Engineer: The target is a DUF4019 domain-containing protein from Pseudomonadota: MYTHLRLIFITLFFLSGCITQADQQQEADKIINDLHQAIQQKQWDAATQLFNPDFFKTEPKKHWQQQFGLLQEKLGEITGFHIASKSKDPRFGGDFYIYIISVRHEHGFSHETVTLFKSLDDKPLAISGYQIKAQRNP

The starting nanobody is: QVQLQESGGGLVQAGGSLRLSCAASGYIFNIKFTGWYRQAPGKEREFVAAILGSGWPNYADSVKGRFTISRDNAKNTVYLQMNSLKPEDTAVYYCAASRATALIDGYWGQGTQVTVSS

In silico complex, binder last:
């Protein structure tokens, strides 16, 4: 029983490369949900911990955070998030997971794009790109 | 419309160094992901190095410790410093770039030849 399971498990590891890729999509979804909960609750340290550790070396955390204050002044408090699209793009030595999100506010909408990257090495999946801006009226 | 222009290729002895440049021009707003690929004769194009978002570098195992990628945002230029060059580094090196939030619109340069003689 256990000897056959180990042999099958080793064989499945060669075939399970595709399963590992599917698990990364579920982890990406979790990171997006955690990010949105943290942003909506204004838990900025929790939000920034989901980012690549080097992300804030060129954009200080306070500068990144300030954009949400500006959005709140223009559009009011965030009331919800809607994922409009997801895509996966193998590029630059790993996989990008790209989310286009409509952000609902009390008085309008903002457009959020979140890019996550997983390199082929042992580094974890993390946010590597972020943009949010007030949505232009149609 | 984004144009990428590589420069700095050439012939070098094994153990030598070269510095490649990739200058971006045109509508370069929000170009944040830039990297290098290479293609040797009779081989498929392979990833070499990239600089992501805020300056996060990523390297292929074959070049770690020998190659360094960097960016000069004022000049819209990405550099690949190649040290301890080997004959197996001989290839055409291509610059590739993409916007931080729109990877679908990826851009490629025309390539620059690097030849490492033994």
């Amino acid at each position: 029983m256990y000897t056959h399971l180990r042999l099958i498990f080793i064989t499945l590891f060669f075939l399970s490369g595709c399963i590992t890729q599917a698990d990364q999509q579920q982890e990406a979804d979790k990171i997006i949900n955690d990010l949105h909960q943290a942003i909506q609750q204004k838990q900025w340290d929790a939000a920034t911990q989901l980012f690549n550790p080097d992300f804030f070396k060129t954009e200080p955390k306070k500068h990144w955070q300030q954009q949400f204050g500006l959005l709140q002044e223009k559009l009011g408090e965030i009331t919800g998030f809607h994922i409009a699209s997801k895509s996966k793009d193998p590029r630059f030595g790993g996989d990008f997971y790209i989310y286009i999100i409509s952000v609902r506010h009390e008085h309008g909408f903002s457009h959020e794009t979140v890019t996550l990257f997983k390199s082929l090495d042992d580094k974890p999946l993390a946010i590597s790109g972020y943009q949010i801006k007030a949505q232009r009226n149609p | 419309q984004v144009q990428l222009q590589e420069s700095g290729g050439g012939l070098v002895q094994a153990g030598g160094s070269l510095r490649l440049s990739c200058a971006a021009s045109g509508y370069i707003f929000n170009i944040k992901f830039t990297g290098w690929y290479r293609q040797a004769p009779g081989k498929e194009r392979e990833f070499v190095a990239a600089i992501l978002g805020s300056g996060w570098p990523n390297y292929a195992d074959s070049v770690k410790g020998r190659f360094t990628i960097s960016r000069d945002n004022a000049k819209n230029t990405v550099y690949l410093q190649m040290n301890s060059l080997k004959p197996e580094d001989t290839a055409v090196y291509y610059c590739a770039a993409s916007r931080a939030t729109a990877l679908i619109d990826g851009y490629w340069g025309q390539g620059t030849q690097v030849t490492v003689s033994s």

How does it sit?

Analyst: Every structure and outcome here is a computational prediction, not a measurement. Numbering is sequential along each chain, with no antibody scheme.

The nanobody surrounds the target's loop residue Phe92 with Phe33, Ala50, Leu52, Ala96 and framework residues Tyr37 and Phe47. Its Tyr37 and Asn58 hydrogen-bond to that loop's backbone. CDR2 also reaches target Asn52 and Asp54, while CDR3 lies against the target's strands.

Engineer: What do L52S and N58D in CDR2 do?

Analyst: The variant scores far below the start and has no reliable pose. Leu52 packs against target Phe92 and Phe117, and Asn58 bonds to the backbone of Phe92 and Gly93. Serine offers less nonpolar surface and aspartate's side chain cannot donate hydrogen bonds, so either could hurt.

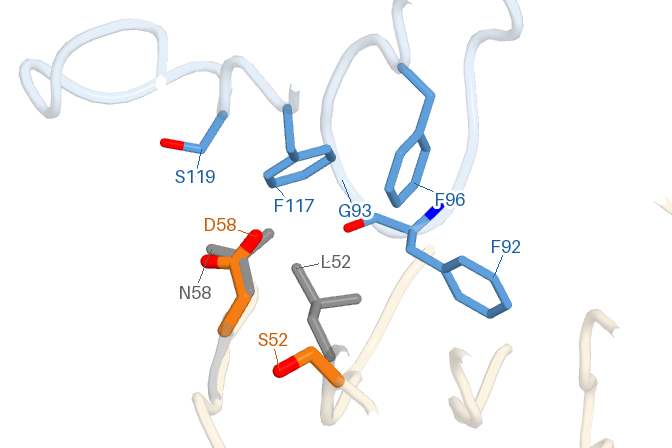
L52S and N58D on the earlier pose, with old side chains gray, new ones orange and target residues, including Phe92 and Phe117, blue. The close-ups each come from a single predicted structure, whose polar contacts are dashed; the description keeps to bonds found in a majority of the models.

Engineer: And S54D with N58V, also in CDR2?

Analyst: This pair heavily underperforms the start in silico, with no dependable placement. Valine cannot make Asn58's side-chain bonds. Ser54 bonds to the backbone of target Asp54 and Phe55, where another acid might be repelled.

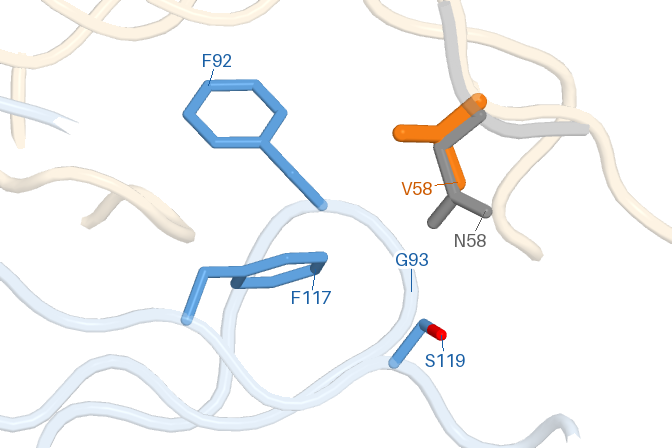
N58V on the earlier pose, near target Phe92 and Gly93.

Engineer: What about L103P and I104W in CDR3?

Analyst: The variant outperforms the start in silico and becomes the current lead. Pro103 keeps leucine's backbone bond to target Arg91 and its contacts with Phe96 and Ile98, adding Thr115. Where Ile104 only grazes target Asp89, Trp104 makes backbone bonds to Asp89 and Arg91 and rests on Ile98. Binder Trp56 loses target Phe117. Proline's rigidity may steady CDR3, but neither mutation is isolated.

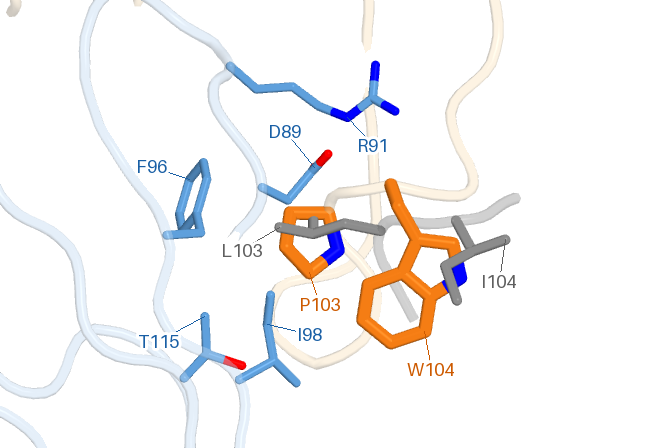
L103P and I104W with target Asp89, Arg91 and Ile98.

Engineer: How about G35L, N58T and P103R, one in each CDR?

Analyst: By the score, that is far inferior to the current lead, and its pose is uncertain. Leucine may crowd target Phe92, which Gly35 just brushes. Threonine may miss Asn58's backbone partners, and arginine puts charge at proline's largely nonpolar contact.

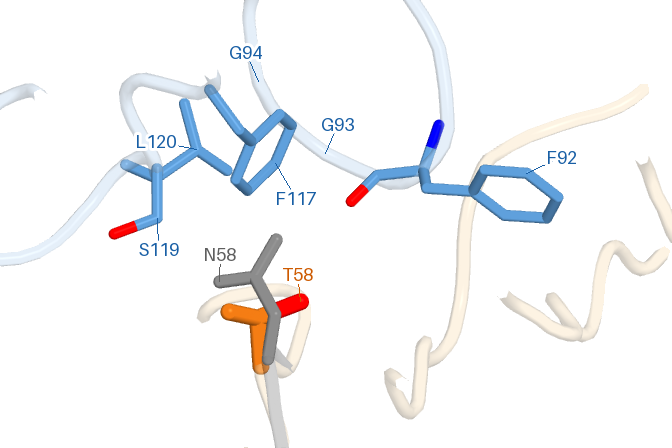
N58T on the earlier pose, beside target Phe92 and Gly93.

Engineer: W56K and P57T in CDR2, with P103S?

Analyst: These score far below the current lead, with no trustworthy pose. Trp56 lies against target Asn52 and Lys123, so lysine could meet a like charge. Pro57 hardly touches the target, but removing both prolines may loosen the loops.

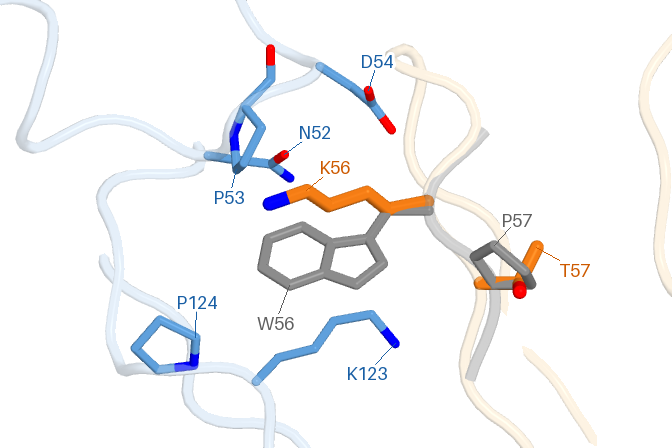
W56K and P57T on the earlier pose, near target Asn52 and Lys123.

Engineer: What if CDR3 takes T101V, P103T and W104F?

Analyst: It underperforms the current lead by a wide margin in silico. Val101 keeps the contact with target Thr113, but residues 103 and 104 lose their backbone bonds and packing, merely skimming the target around Arg91. That loss probably outweighs the gains elsewhere, such as Ser54 meeting target Phe55.

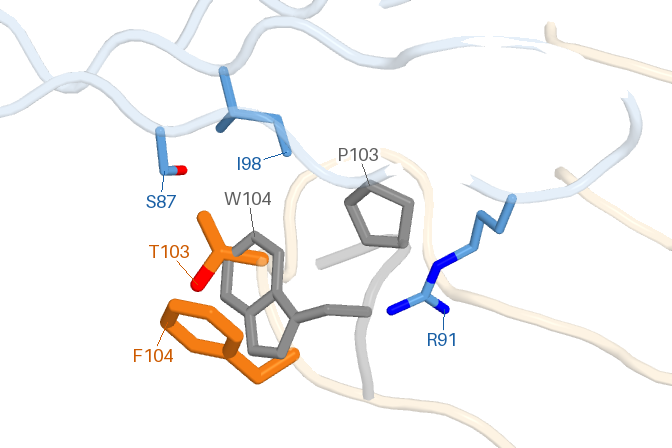
P103T and W104F near target Arg91 and Ile98, with the old binder laid onto the new pose.

Engineer: And F33V in CDR1, with L52E and W104G?

Analyst: The variant scores below the current lead, and the pose shifts. Val33 still meets target Phe92 and Phe96, but Glu52 loses both, keeping Phe117. Gly104 retains a backbone bond to target Asp89 but loses Ile98, and neither it nor Pro103 bonds to Arg91. Smaller or charged side chains seem to cover this nonpolar surface less well.

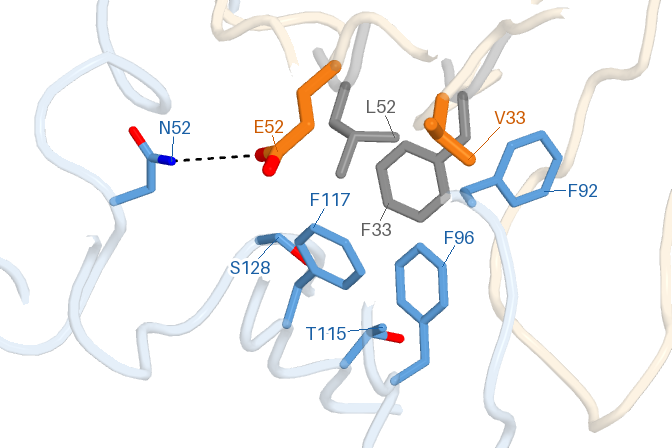
F33V and L52E with target Phe92, Phe96 and Phe117.

Engineer: What comes of F33S with A50T and N58D in CDR2?

Analyst: The result is far inferior to the current lead by the score, with no convincing placement. All three original residues contact target Phe92. Removing a ring, enlarging Ala50 and losing an amide donor plausibly spoil its pocket.

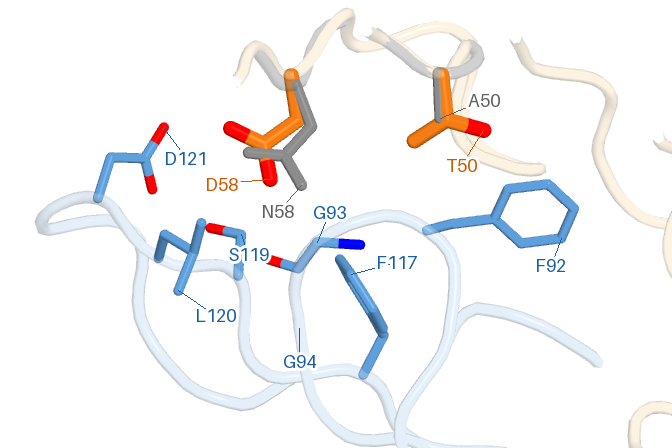
A50T and N58D on the earlier pose, around target Phe92 and Gly93.

Engineer: T34D in CDR1, with N58G and P103F?

Analyst: That scores far below the current lead, and the pose is unresolved. Glycine removes Asn58's bonding side chain, aspartate adds charge near target Phe92, and phenylalanine may be too bulky for proline's place against target Phe96 and Ile98.

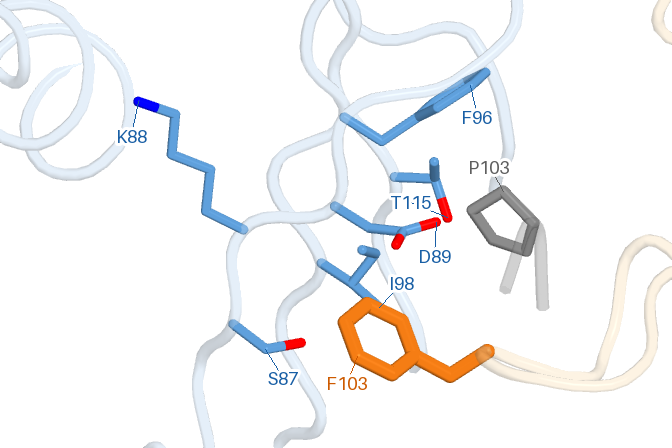
P103F on the earlier pose, against target Phe96 and Ile98.

Engineer: How do L52F and W56K fare with A100E in CDR3?

Analyst: They greatly underperform the current lead in silico, giving no reliable pose. Phe52 may crowd the target phenylalanines that leucine touches, and Lys56 would again face target Lys123. Ala100 bonds to target Thr115 through its backbone, where glutamate might lack room.

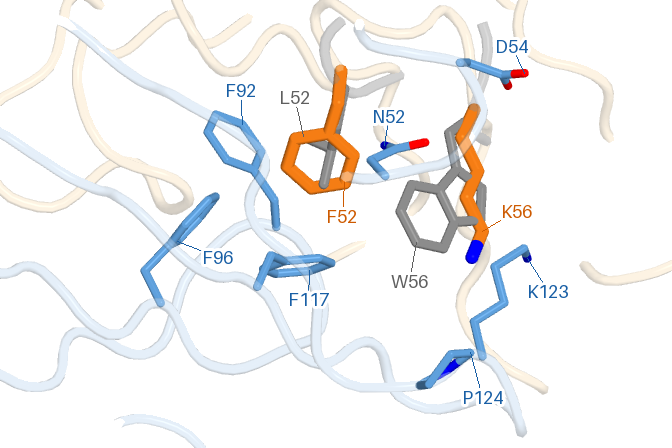
L52F and W56K on the earlier pose, near target Phe92, Phe117 and Lys123.

Engineer: And L52T with A96F and W104Q in CDR3?

Analyst: The score falls far below the current lead's, and placement is uncertain. Ala96 sits against target Phe92, so a ring there could take that residue's space. Threonine and glutamine also shrink the nonpolar surface that Leu52 and Trp104 supply.

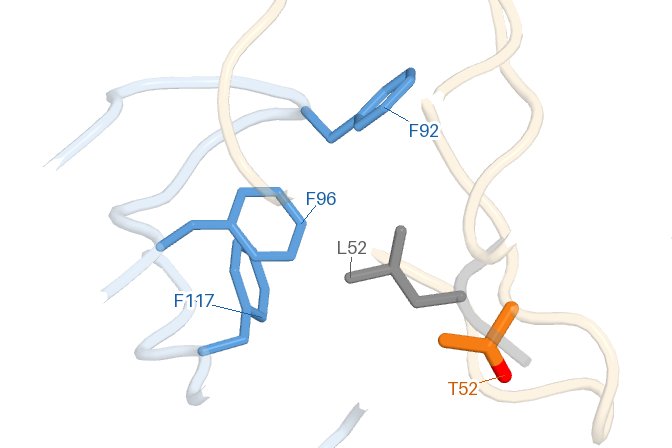
L52T on the earlier pose, beside target Phe92, Phe96 and Phe117.

Engineer: What about G55N in CDR2, with A100S and W104Q?

Analyst: This variant is superior by the score and becomes the current lead. Asn55 packs against and hydrogen-bonds to target Asp54, which glycine scarcely reaches. Ser100 keeps the backbone bond to target Thr115. Gln104 keeps the one to Arg91, touches Asp89 without bonding and loses Ile98. Tryptophan thus appears dispensable, which points to L52T or A96F in the previous variant.

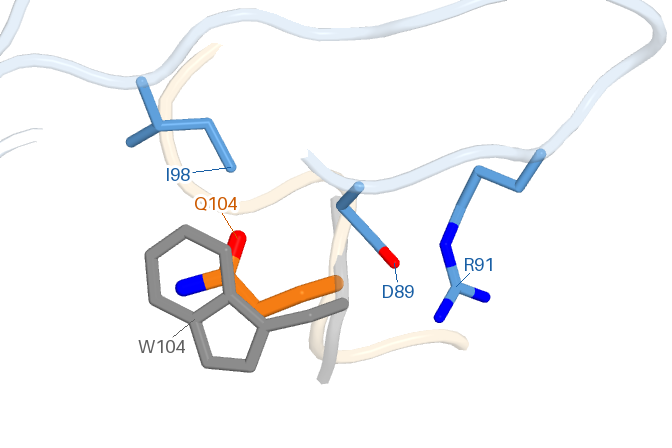
W104Q with target Asp89, Arg91 and Ile98.

Engineer: From there, N58L with A97T and P103S in CDR3?

Analyst: It scores far below the current lead, with no firm pose. Leucine cannot replace Asn58's bonds to the target backbone, and serine lacks proline's packing ring. Ala97 only grazes target Phe92, so contacts say little about its part.

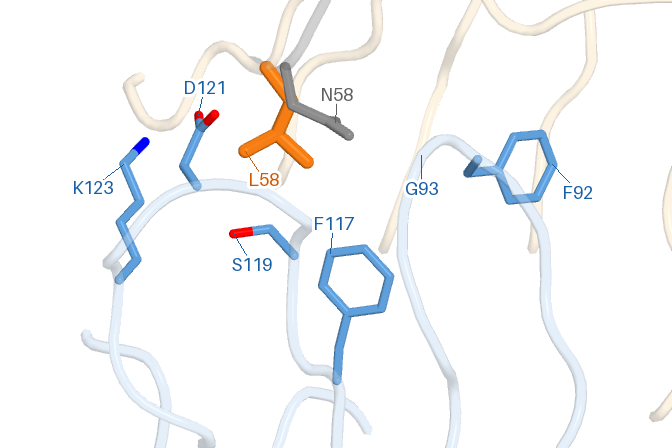
N58L near target Phe92, Gly93 and Ser119.

Engineer: And G35F, A97S and P103I?

Analyst: In silico, they underperform the current lead severely and leave the pose undefined. A ring replacing Gly35 may obstruct target Phe92, which Ala97 also borders. Isoleucine stays nonpolar at 103, like the starting leucine, but its branching could fit differently.

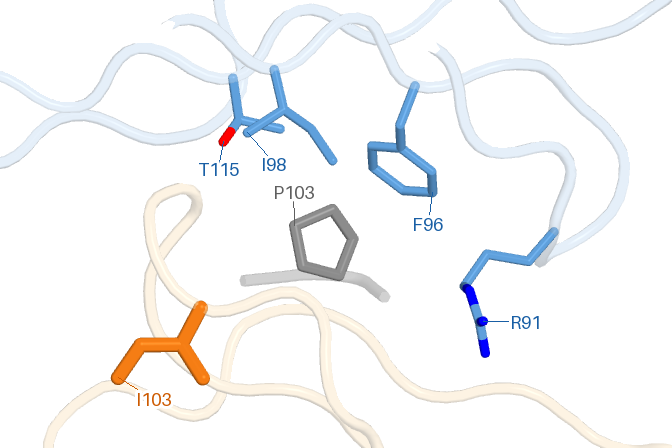
P103I on the earlier pose, near target Arg91, Phe96 and Ile98.

Engineer: What happens with S54N, W56F and A96H?

Analyst: The variant is far inferior to the current lead by the score and cannot be placed reliably. Histidine may overfill Ala96's space beside target Phe92. The other mutations could disturb Ser54's backbone bond to target Asp54 and Trp56's coverage of target Asn52, Pro53 and Lys123.

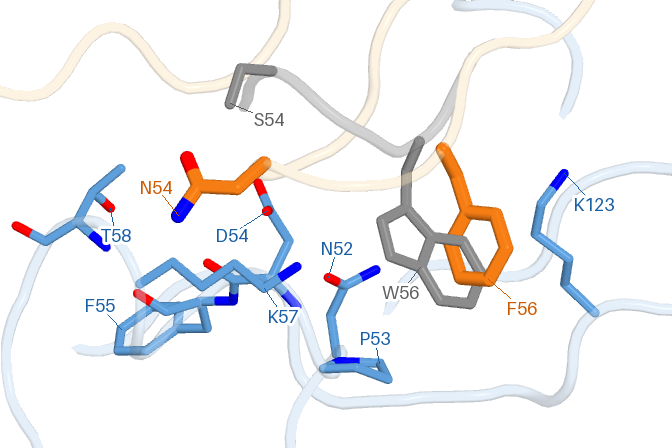
S54N and W56F on the earlier pose, by target Asn52, Asp54 and Lys123.

Engineer: N55H, with S98W and T101R in CDR3?

Analyst: These score far below the current lead, without a credible pose. Histidine may lose Asn55's bond to target Asp54, and tryptophan adds bulk near target Phe92. Arginine may be too long where Thr101 meets target Thr113, Tyr130 and Gln131.

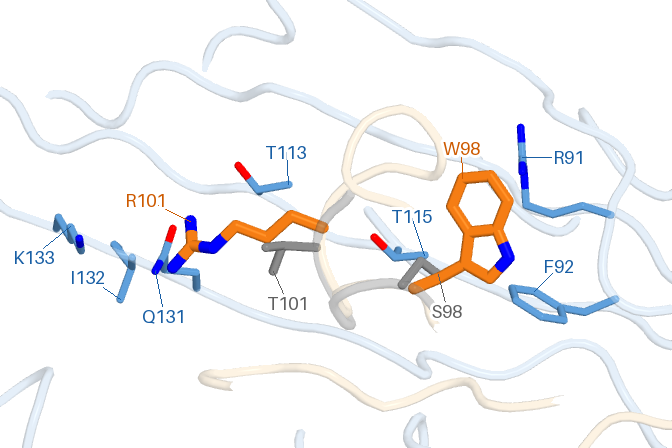
S98W and T101R on the earlier pose, near target Phe92, Thr113 and Gln131.

Engineer: How about N55D, S100A and T101I?

Analyst: The variant outperforms the current lead in silico and replaces it. Asp55 trades the bond to target Asp54 for a salt bridge with Lys57, while binder Lys32 pairs with target Asp54. Ala100 keeps its backbone bond and touches target Ser128. Ile101 adds target Gly129 to threonine's contacts. Some contacts go, including Leu52's with target Phe117, but charge pairing and fuller packing plausibly compensate.

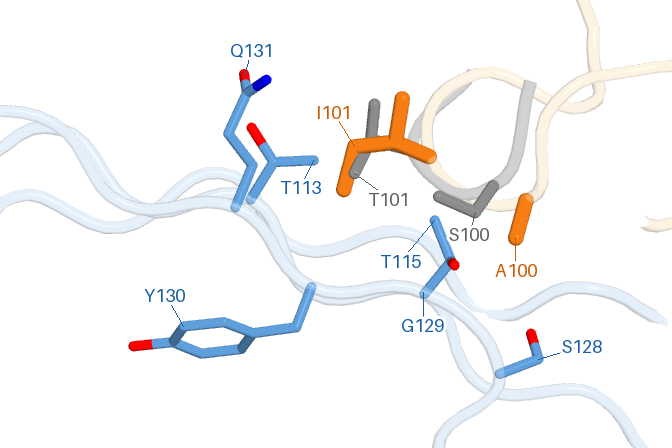
S100A and T101I with target Thr113, Ser128, Gly129 and Tyr130.

Engineer: And F33W, S98T and P103A?

Analyst: That scores far below the current lead. Trp33 and Thr98 still meet target Phe92, but Ala103 loses proline's bond to target Arg91 and its packing against Phe96 and Ile98. Binder Lys32 also loses its salt bridge, and Asp55 sits near the like-charged target Asp54. Either disruption could explain the drop.

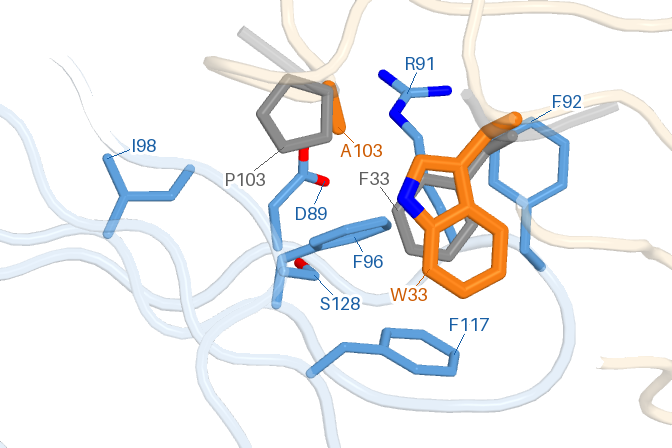
F33W and P103A with target Arg91, Phe92, Phe96 and Ile98.

Engineer: Which design is best overall?

Analyst: The one carrying G55D, T101I, L103P and I104Q. It scores far above the start, with a confidently predicted interface.

Its sequence is: QVQLQESGGGLVQAGGSLRLSCAASGYIFNIKFTGWYRQAPGKEREFVAAILGSDWPNYADSVKGRFTISRDNAKNTVYLQMNSLKPEDTAVYYCAASRAIAPQDGYWGQGTQVTVSS

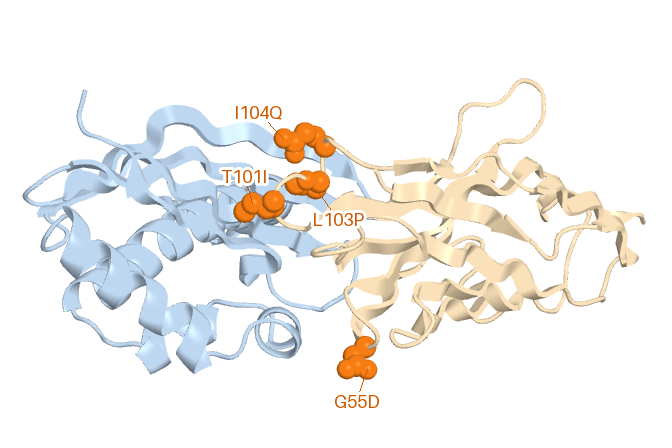
The final complex, with the target pale blue, the binder pale orange and side chains that differ from the start as orange spheres.

Engineer: What does this target want from a binder?

Analyst: The predictions favor a pocket for target Phe92, with aromatic binder residues at 33, 37 and 47, small ones at 35, 50 and 96, and Asn58 bonding to the loop's backbone. Along the target's strands, they favor backbone bonds from Ala100 and Pro103 and nonpolar packing from Ile101 and Pro103, while 104 accepts tryptophan or glutamine. Near the helix, binder Leu52 and Trp56 supply packing, and Lys32 and Asp55 complement target Asp54 and Lys57.

They disfavor crowding the pocket, making 52 polar, putting lysine at 56, and replacing Asn58 or Pro103. Since every variant combines mutations, each single-position preference remains an inference.